The target is the ribosome assembly RNA-binding protein YhbY from Gammaproteobacteria: MTATAKPLSEKQKKHLRGLAHALAPVSHLGNAGVTDAFLAELETTLAHHELIKLKVLAPDRTQRDTTIETLVERTGAIVITRIGNIAVLYRPNPGGPQLELPEN

The starting design is an 88-residue helical minibinder: RERAMRELREFYLEARAEYERVLALLEASGASAEHIRMHENLGEDLQENYERAVAEYDEYDSDNEFRRYANGVLNEFIKQFREFAASR

Modelled complex:
């Protein structure tokens, strides 16, 4: 069982939000919902990039939020911020994070 | 502080104007009720993000840092509104 990543400080979250500003969304989650194919692609993307931006579309804000929580549960990623239909997720590589974070 | 808050409000009004422009376009083009509702959800998100930015101003180390983040958020909303106009 991999130990849960240490919770991010507010300073670390702010740093990641700044980095995310320039990112383009790597995936769009649409009408098909959270499929096995989408999750497989998302896992590959997270392993490669650690910090990503997703576009999540849903009929209402509650379904959008539920979808994001499902992605968090399935991947173990942390939600850094949400801006409308954009969710920014962070998951450090367990063998050695590639992104440098400021100390607490 | 006063300048940063004035600039934020002015940009928020620009983002809100873009929201309303796109809403009018969707209605005129006969977009589905669901598509229009999804755009309106973004409008609610914009209001919430603006209010949060105002409330969190004091958590930033400088006005430049605050402005950079807040402008990034508002620009993202404008982009998302325009994407709805394009997708119809």
């Amino acid at each position: 069982m991999t130990a849960t990543a240490k919770p991010l400080s507010e300073k670390q979250k702010k740093h990641l939000r700044g980095l995310a500003h320039a990112l383009a969304p790597v995936s769009h989650l649409g009408n098909a919902g959270v499929t096995d194919a989408f999750l497989a692609e998302l896992e590959t993307t997270l392993a490669h990039h650690e910090l990503i931006k997703l576009k999540v579309l849903a009929p209402d804000r509650t379904q959008r939020d539920t979808t994001i929580e499902t992605l968090v549960e399935r991947t173990g990623a942390i939600v850094i911020t949400r801006i409308g239909n954009i969710a920014v997720l962070y998951r450090p590589n367990p063998g050695g994070p590639q992104l440098e974070l400021p100390e607490n | 502080r006063e300048r940063a808050m004035r600039e934020l409000r002015e940009f928020y009004l620009e983002a809100r104007a873009e929201y309303e422009r796109v809403l009018a376009l969707l209605e005129a083009s006969g977009a589905s009720a669901e598509h229009i509702r999804m755009h309106e959800n973004l409008g609610e998100d914009l209001q919430e993000n603006y209010e949060r930015a105002v409330a969190e101003y004091d958590e930033y180390d400088s006005d430049n840092e605050f402005r950079r983040y807040a402008n990034g958020v508002l620009n993202e909303f404008i982009k998302q509104f325009r994407e709805f106009a394009a997708s119809r």

The site on YhbY has a basic patch at Arg61 and Arg64, another at Lys14 and Arg17, and a strand and turn running from Arg82 to Ile86. The binder's second helix faces Arg61 with acidic side chains, its third helix lies against Ile83, and the loop between them meets Lys14.

Every structure and change in binding described here is predicted rather than measured. Each variant is built on the working design, the best so far, and its mutations carry forward only if it ranks higher.

The binder mutation Glu59→Asp is modeled first, and it appears to leave binding unaffected. At the end of the second helix, either acid only grazes the target's Lys14, so shortening the side chain changes little.

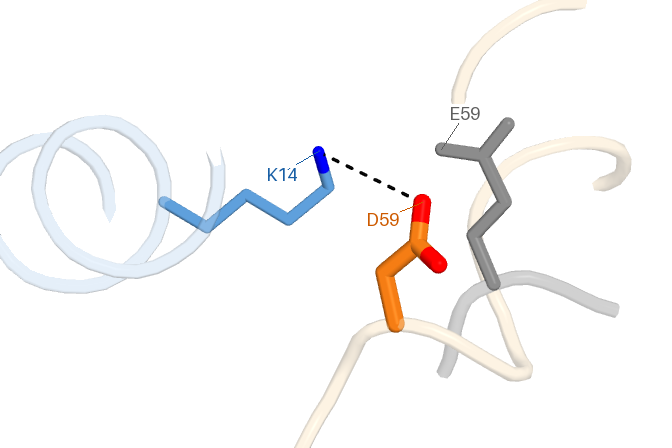
Glu59→Asp near Lys14, with the old side chain in gray, the new one in orange and the target's residues in blue. The close-ups each come from a single predicted structure, whose polar contacts are dashed; the text counts only contacts that most of the models share.

Glu56→Gln is predicted to bind more tightly, and it becomes the working design. Glu56, in the second helix, has no steady target contact, and the glutamine only brushes the target's Arg17. Nearby, however, the binder's Glu59 gains a salt bridge to Arg17 and Tyr60 gains a hydrogen bond to it. The benefit may be indirect, with the neutral amide letting its neighbors engage the arginine.

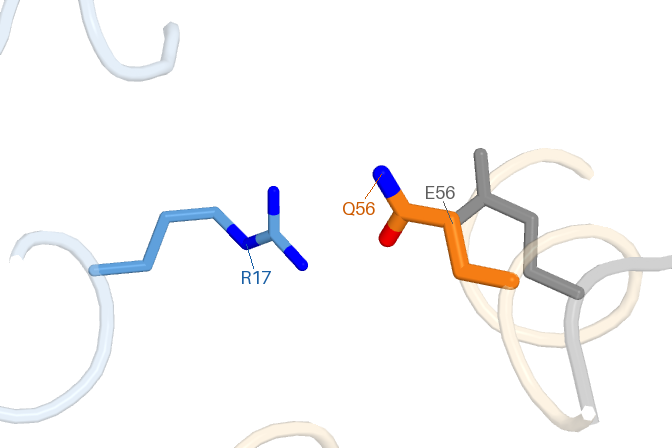
Glu56→Gln beside the target's Arg17.

By the model's reckoning, Leu42→Tyr is a weaker binder than the working design. The leucine, in the second helix, packs against the target's Gly84. Tyrosine gives that up and hydrogen-bonds to Asn85, as the binder's Gln80 now does too. Glycine leaves backbone exposed, and a snug fit against it seems worth more than these polar contacts.

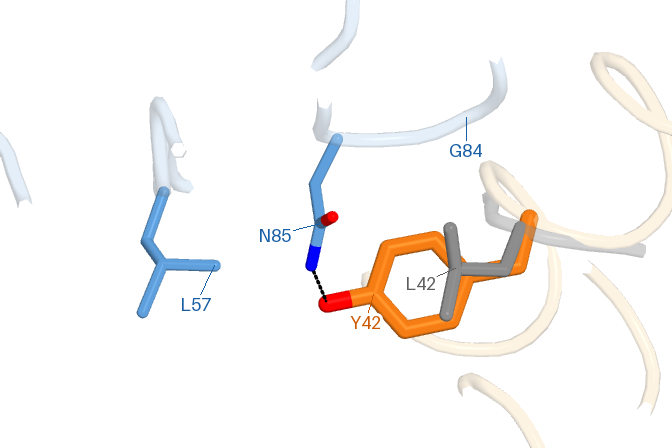
Leu42→Tyr with the target's Leu57, Gly84 and Asn85.

Swapping in Leu13→Asn should leave an equally good binder, according to the prediction. Neither residue at this first-helix position holds a target contact, and added packing elsewhere, against the target's Asn85 and Ile86, brings no clear benefit.

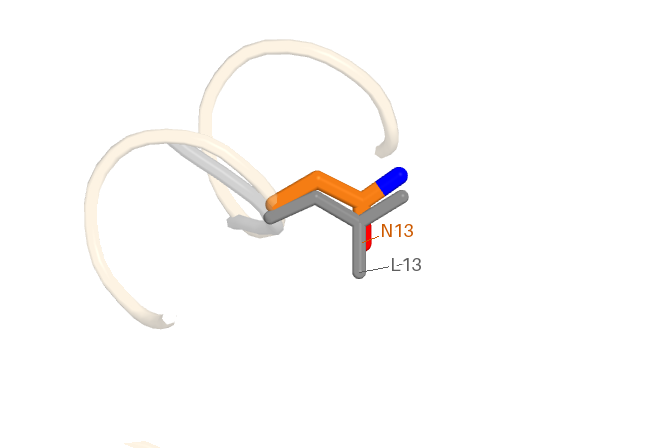
Leu13→Asn, with no target residue close enough to draw.

With Gln56→Arg and Glu59→Ile together, computed affinity holds steady. Arg56 brings a positive charge close to the target's Arg17, Ile59 cannot form the salt bridge to it, and the binder's Tyr69 stops packing there. On the other hand, isoleucine removes a negative charge near the target's Glu10 and keeps the backbone hydrogen bond to Lys14. Gains and losses may cancel.

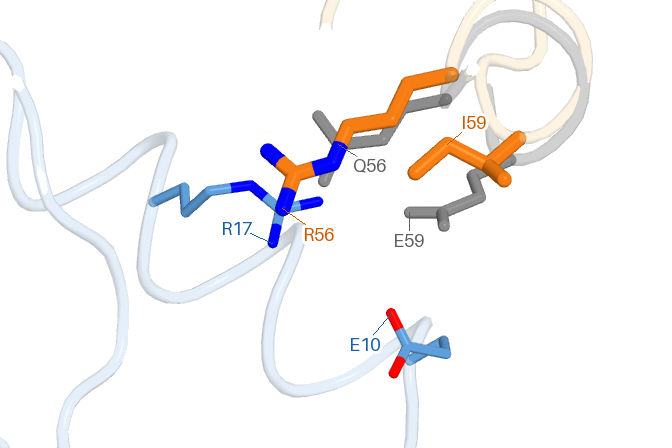
Gln56→Arg and Glu59→Ile with the target's Glu10 and Arg17.

Once Tyr69→Gln and Phe77→Glu are in the third helix, affinity is expected to be lower. Tyr69 packs against the target's Arg17, which glutamine hardly reaches. Glu77 still meets Ile83 but loses Gly84, and it sets a charge against a hydrophobic side chain. The binder's Glu59 and Tyr60 also lose contacts at the Lys14 and Arg17 patch. Either mutation could be responsible.

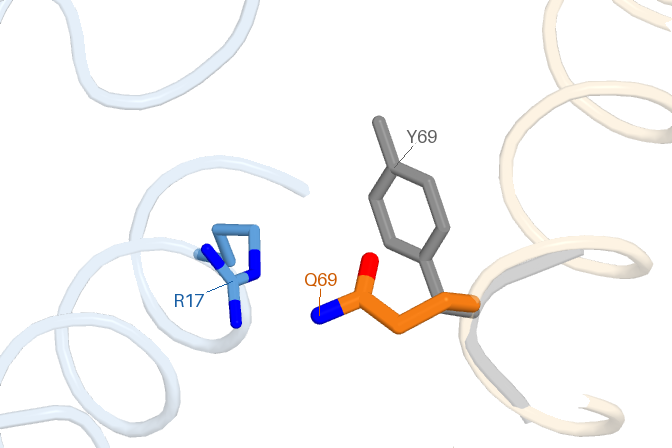
Tyr69→Gln near the target's Arg17, with the old binder laid onto the new pose.

Modeling Tyr60→Phe suggests impaired binding. This loop tyrosine packs on the target's Lys14 and hydrogen-bonds to Arg17, whereas phenylalanine, lacking only the hydroxyl, keeps no steady contact. The binder's Glu59 and Tyr69 lose their hold on the same patch, so the hydroxyl probably helps anchor this whole end of the interface.

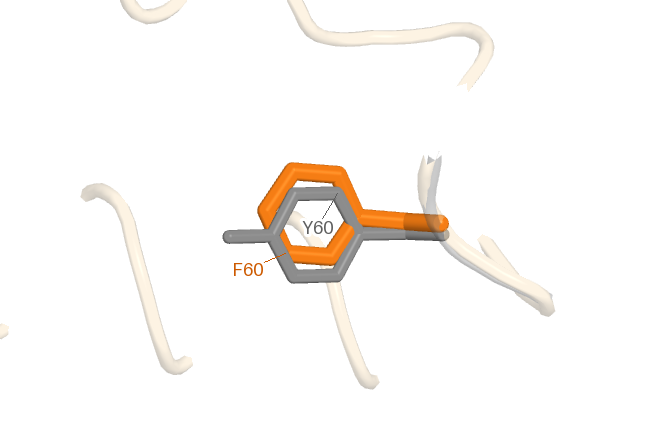
Tyr60→Phe, with the old binder laid onto the new pose and no target residue close enough to draw.

The Asn49→Glu variant is likely a looser binder in the model. Asn49, in the second helix, lightly touches the target's Arg82, Ile83 and Gly84. Glutamate only skims Arg82, forming no salt bridge, and the bonds from the binder's Glu59 and Tyr60 to Arg17 disappear. A longer, charged side chain may fit poorly here and shift the helix.

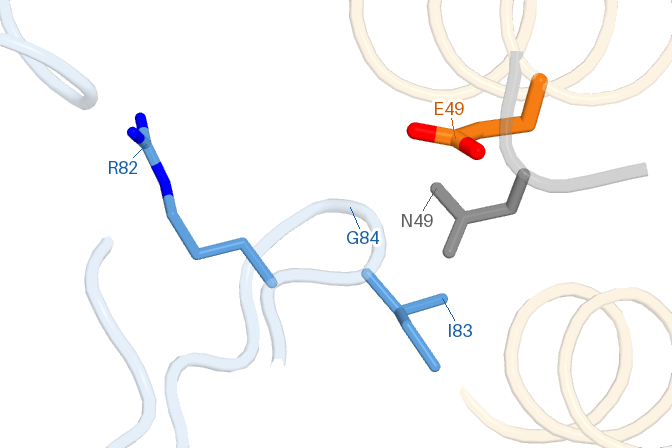
Asn49→Glu with the target's Arg82, Ile83 and Gly84.

The model rates Asn41→Asp with Leu42→His as weaker than the working design. Asn41 hydrogen-bonds to the backbone of the target's Pro59. Aspartate still packs on Arg61, but it has no side-chain donor and loses that bond. Histidine, like tyrosine before it, abandons Gly84, and it only grazes Asn85. Both losses are plausible causes.

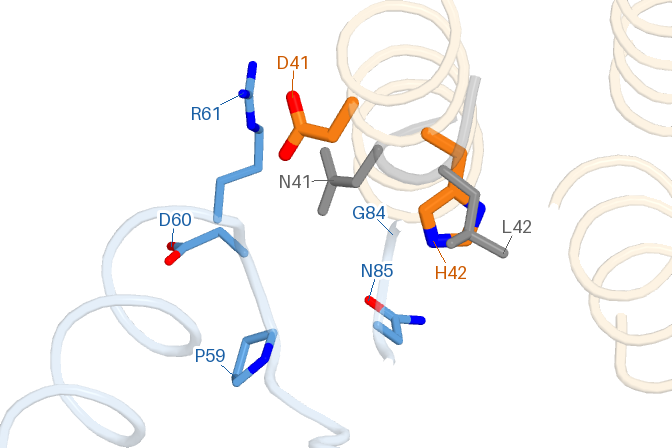
Asn41→Asp and Leu42→His with the target's Pro59, Asp60, Arg61, Gly84 and Asn85.

Introducing Asp45→Gln and Glu76→Tyr is predicted to leave a far weaker binder. The model cannot place it on the target with confidence, so there are no new contacts to trust. In the working design, Asp45 forms salt bridges with the target's Arg61 and Arg64 and packs on Gly84, while Glu76 packs on Ile83. Neutralizing an acid held by those arginines is the natural suspect, but the bulky tyrosine may contribute too.

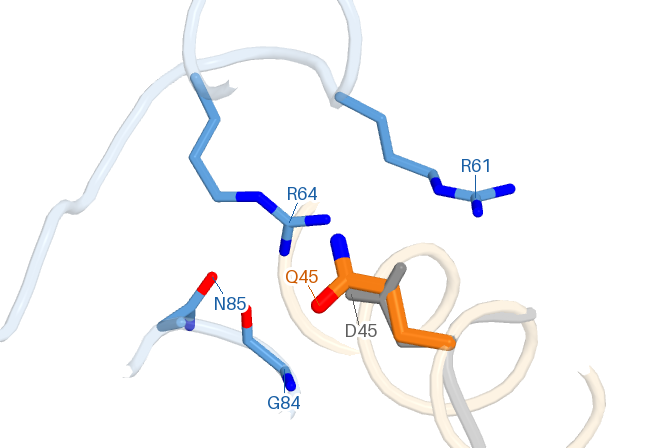
Asp45→Gln with the target's Arg61, Arg64, Gly84 and Asn85, the variant laid onto the earlier design's pose.

For Asp61→Glu, in the binder's loop, predicted affinity stays about level. The aspartate's salt bridge to the target's Lys14 fades to a glancing contact. Exposed salt bridges compete with water and often contribute little, which may be the case here.

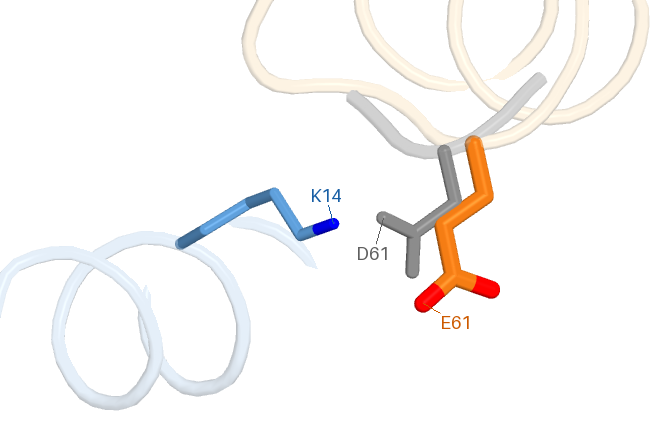
Asp61→Glu beside the target's Lys14.

With Phe77→Leu in the sequence, computed affinity is higher, and this variant becomes the working design. Leucine keeps the packing on the target's Ile83 and lets go of Gly84. Meanwhile the binder's Asn49 gains a hydrogen bond to the Gly84 backbone, and Glu76 gains a salt bridge to Lys53. A smaller side chain that stays hydrophobic, unlike the earlier glutamate, may let the helices settle better against the strand.

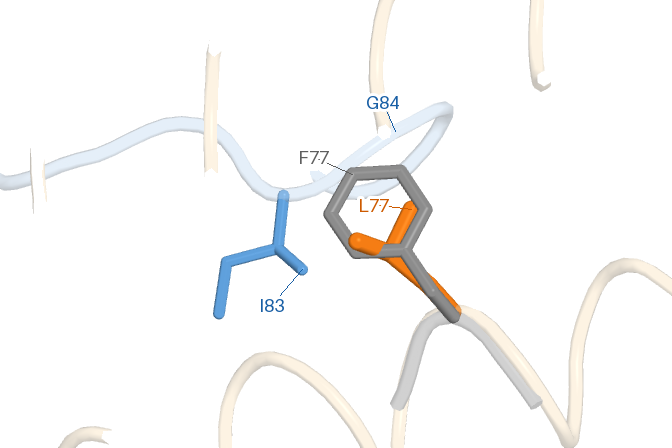
Phe77→Leu with the target's Ile83 and Gly84.

Glu27→Ile appears to have little effect on modeled binding. Neither side chain at this first-helix position has a steady target contact, which may explain why even trading a charge for a hydrocarbon passes unnoticed.

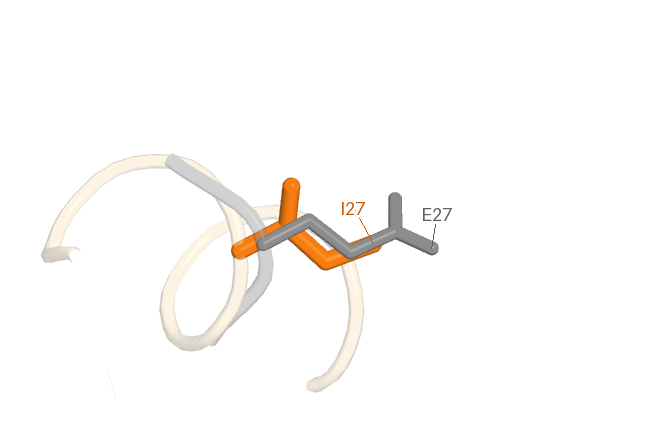
Glu27→Ile, with no target residue close enough to draw.

The Glu44→Asp variant is predicted to be on par with the working design. Both acids pack against the target's Arg61 and form a salt bridge with it. The arginine's long, flexible side chain can presumably reach either one.

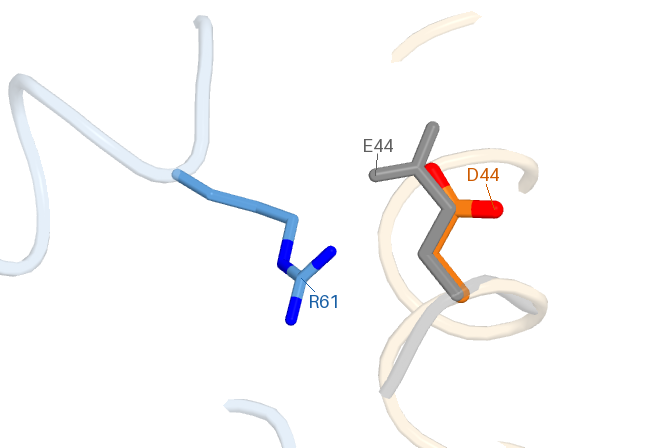
Glu44→Asp beside the target's Arg61.

By the model's estimate, Met5→Phe with Ala53→Leu is a stronger binder, and both mutations join the working design. Neither position, in the first and second helices respectively, contacts the target steadily before or after. The recently gained bonds from Asn49 to the target's Gly84 and from Glu76 to Lys53 even disappear. The contacts do not explain this result, though larger hydrophobic residues might firm up the binder's own fold.

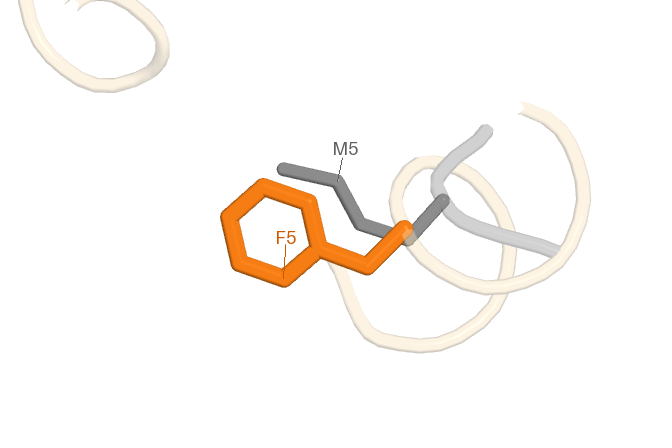
Met5→Phe, with no target residue close enough to draw.

Swapping in Asn41→Gln and Arg52→Tyr gives a much weaker binder in the prediction. Gln41 keeps the hydrogen bond to the target's Pro59 backbone, adds one to the Arg61 backbone and extends its packing to Asp60. Tyr52, however, loses the arginine's hydrogen bond to the backbone of the target's Arg82 and only brushes Arg17, which loses its bonds to the binder's Glu59 and Tyr60. This points toward position 52, although the longer glutamine could also displace the helix.

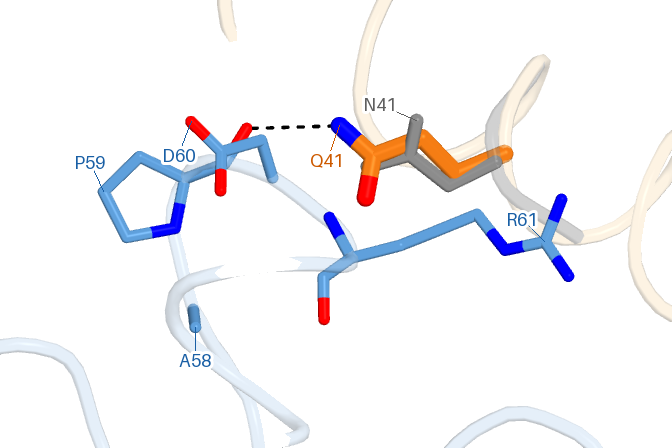
Asn41→Gln with the target's Ala58, Pro59, Asp60 and Arg61.

For Arg68→Asp, expected affinity is essentially unchanged. Either residue on the third helix makes only slight contact with the target's His21, so this position seems too peripheral for a charge reversal to matter.

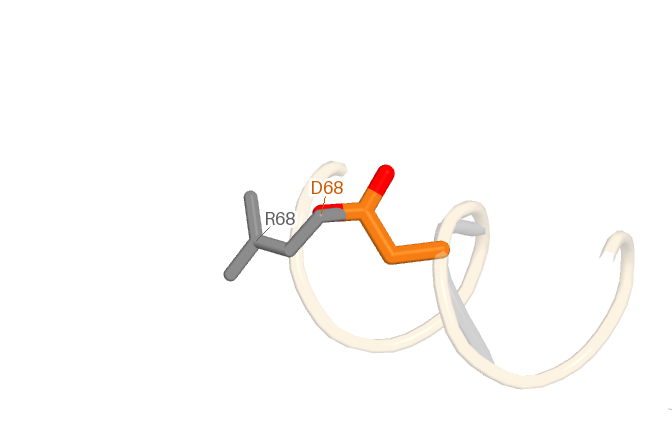
Arg68→Asp, with no target residue close enough to draw.

Once Glu76→Leu is in place, predicted affinity is about the same. Leucine packs on the target's Ile83 and Ile86 just as glutamate does, while the binder's Gln80 stops packing on Asn85. The position appears to supply packing, with no need for a charge.

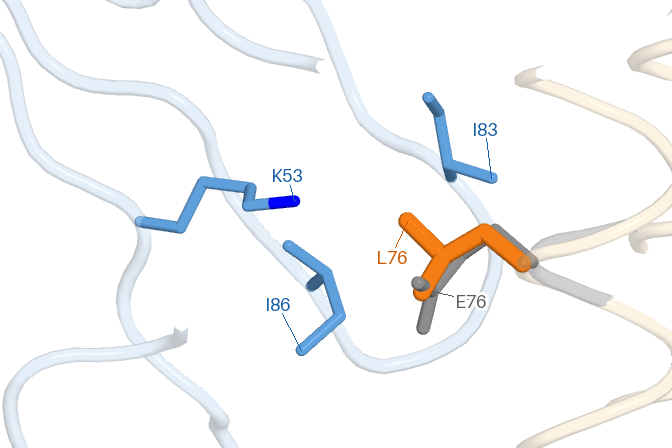
Glu76→Leu with the target's Lys53, Ile83 and Ile86.

The best design overall carries Met5→Phe, Ala53→Leu, Glu56→Gln and Phe77→Leu. It has a confidently modeled interface and is predicted to bind far better than the starting design.

Its sequence is: RERAFRELREFYLEARAEYERVLALLEASGASAEHIRMHENLGEDLQENYERLVAQYDEYDSDNEFRRYANGVLNELIKQFREFAASR

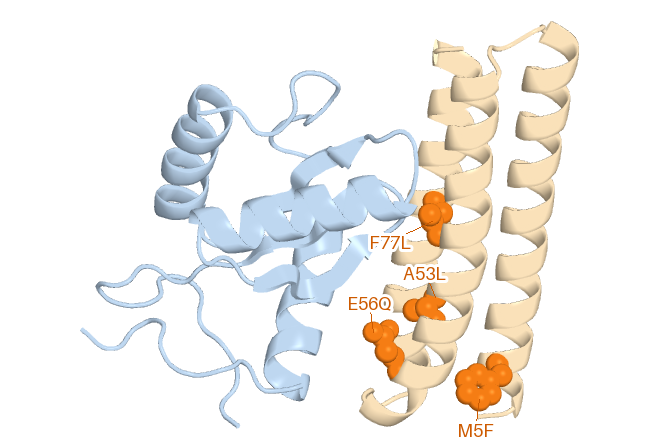
The final complex, with the target in pale blue, the binder in pale orange and the side chains that differ from the start as orange spheres.

Against YhbY, the predictions favor acids facing the target's Arg61 and Arg64. The binder's Asp45 meets both, supported at Arg61 by Glu48 and by either acid at position 44. At the Lys14 and Arg17 patch, they favor Tyr60 with its hydroxyl and glutamine over glutamate at 56, with Tyr69 packing alongside.

Along the target's strand and turn, the favored binder has compact hydrophobic side chains, with Leu42 on Gly84 and Leu77 on Ile83, beside Val73 and either glutamate or leucine at 76. It also keeps hydrogen bonds to the target's backbone from Asn41, Arg52 and Gln80, although none is tested alone. Away from the interface, Phe5 and Leu53 are favored as a pair.

The changes to avoid are aromatic rings at 42, glutamate at 49 and phenylalanine at 60. Replacing Asp45 or Arg52 looks especially risky, since the largest predicted losses involve those positions, though always alongside another mutation.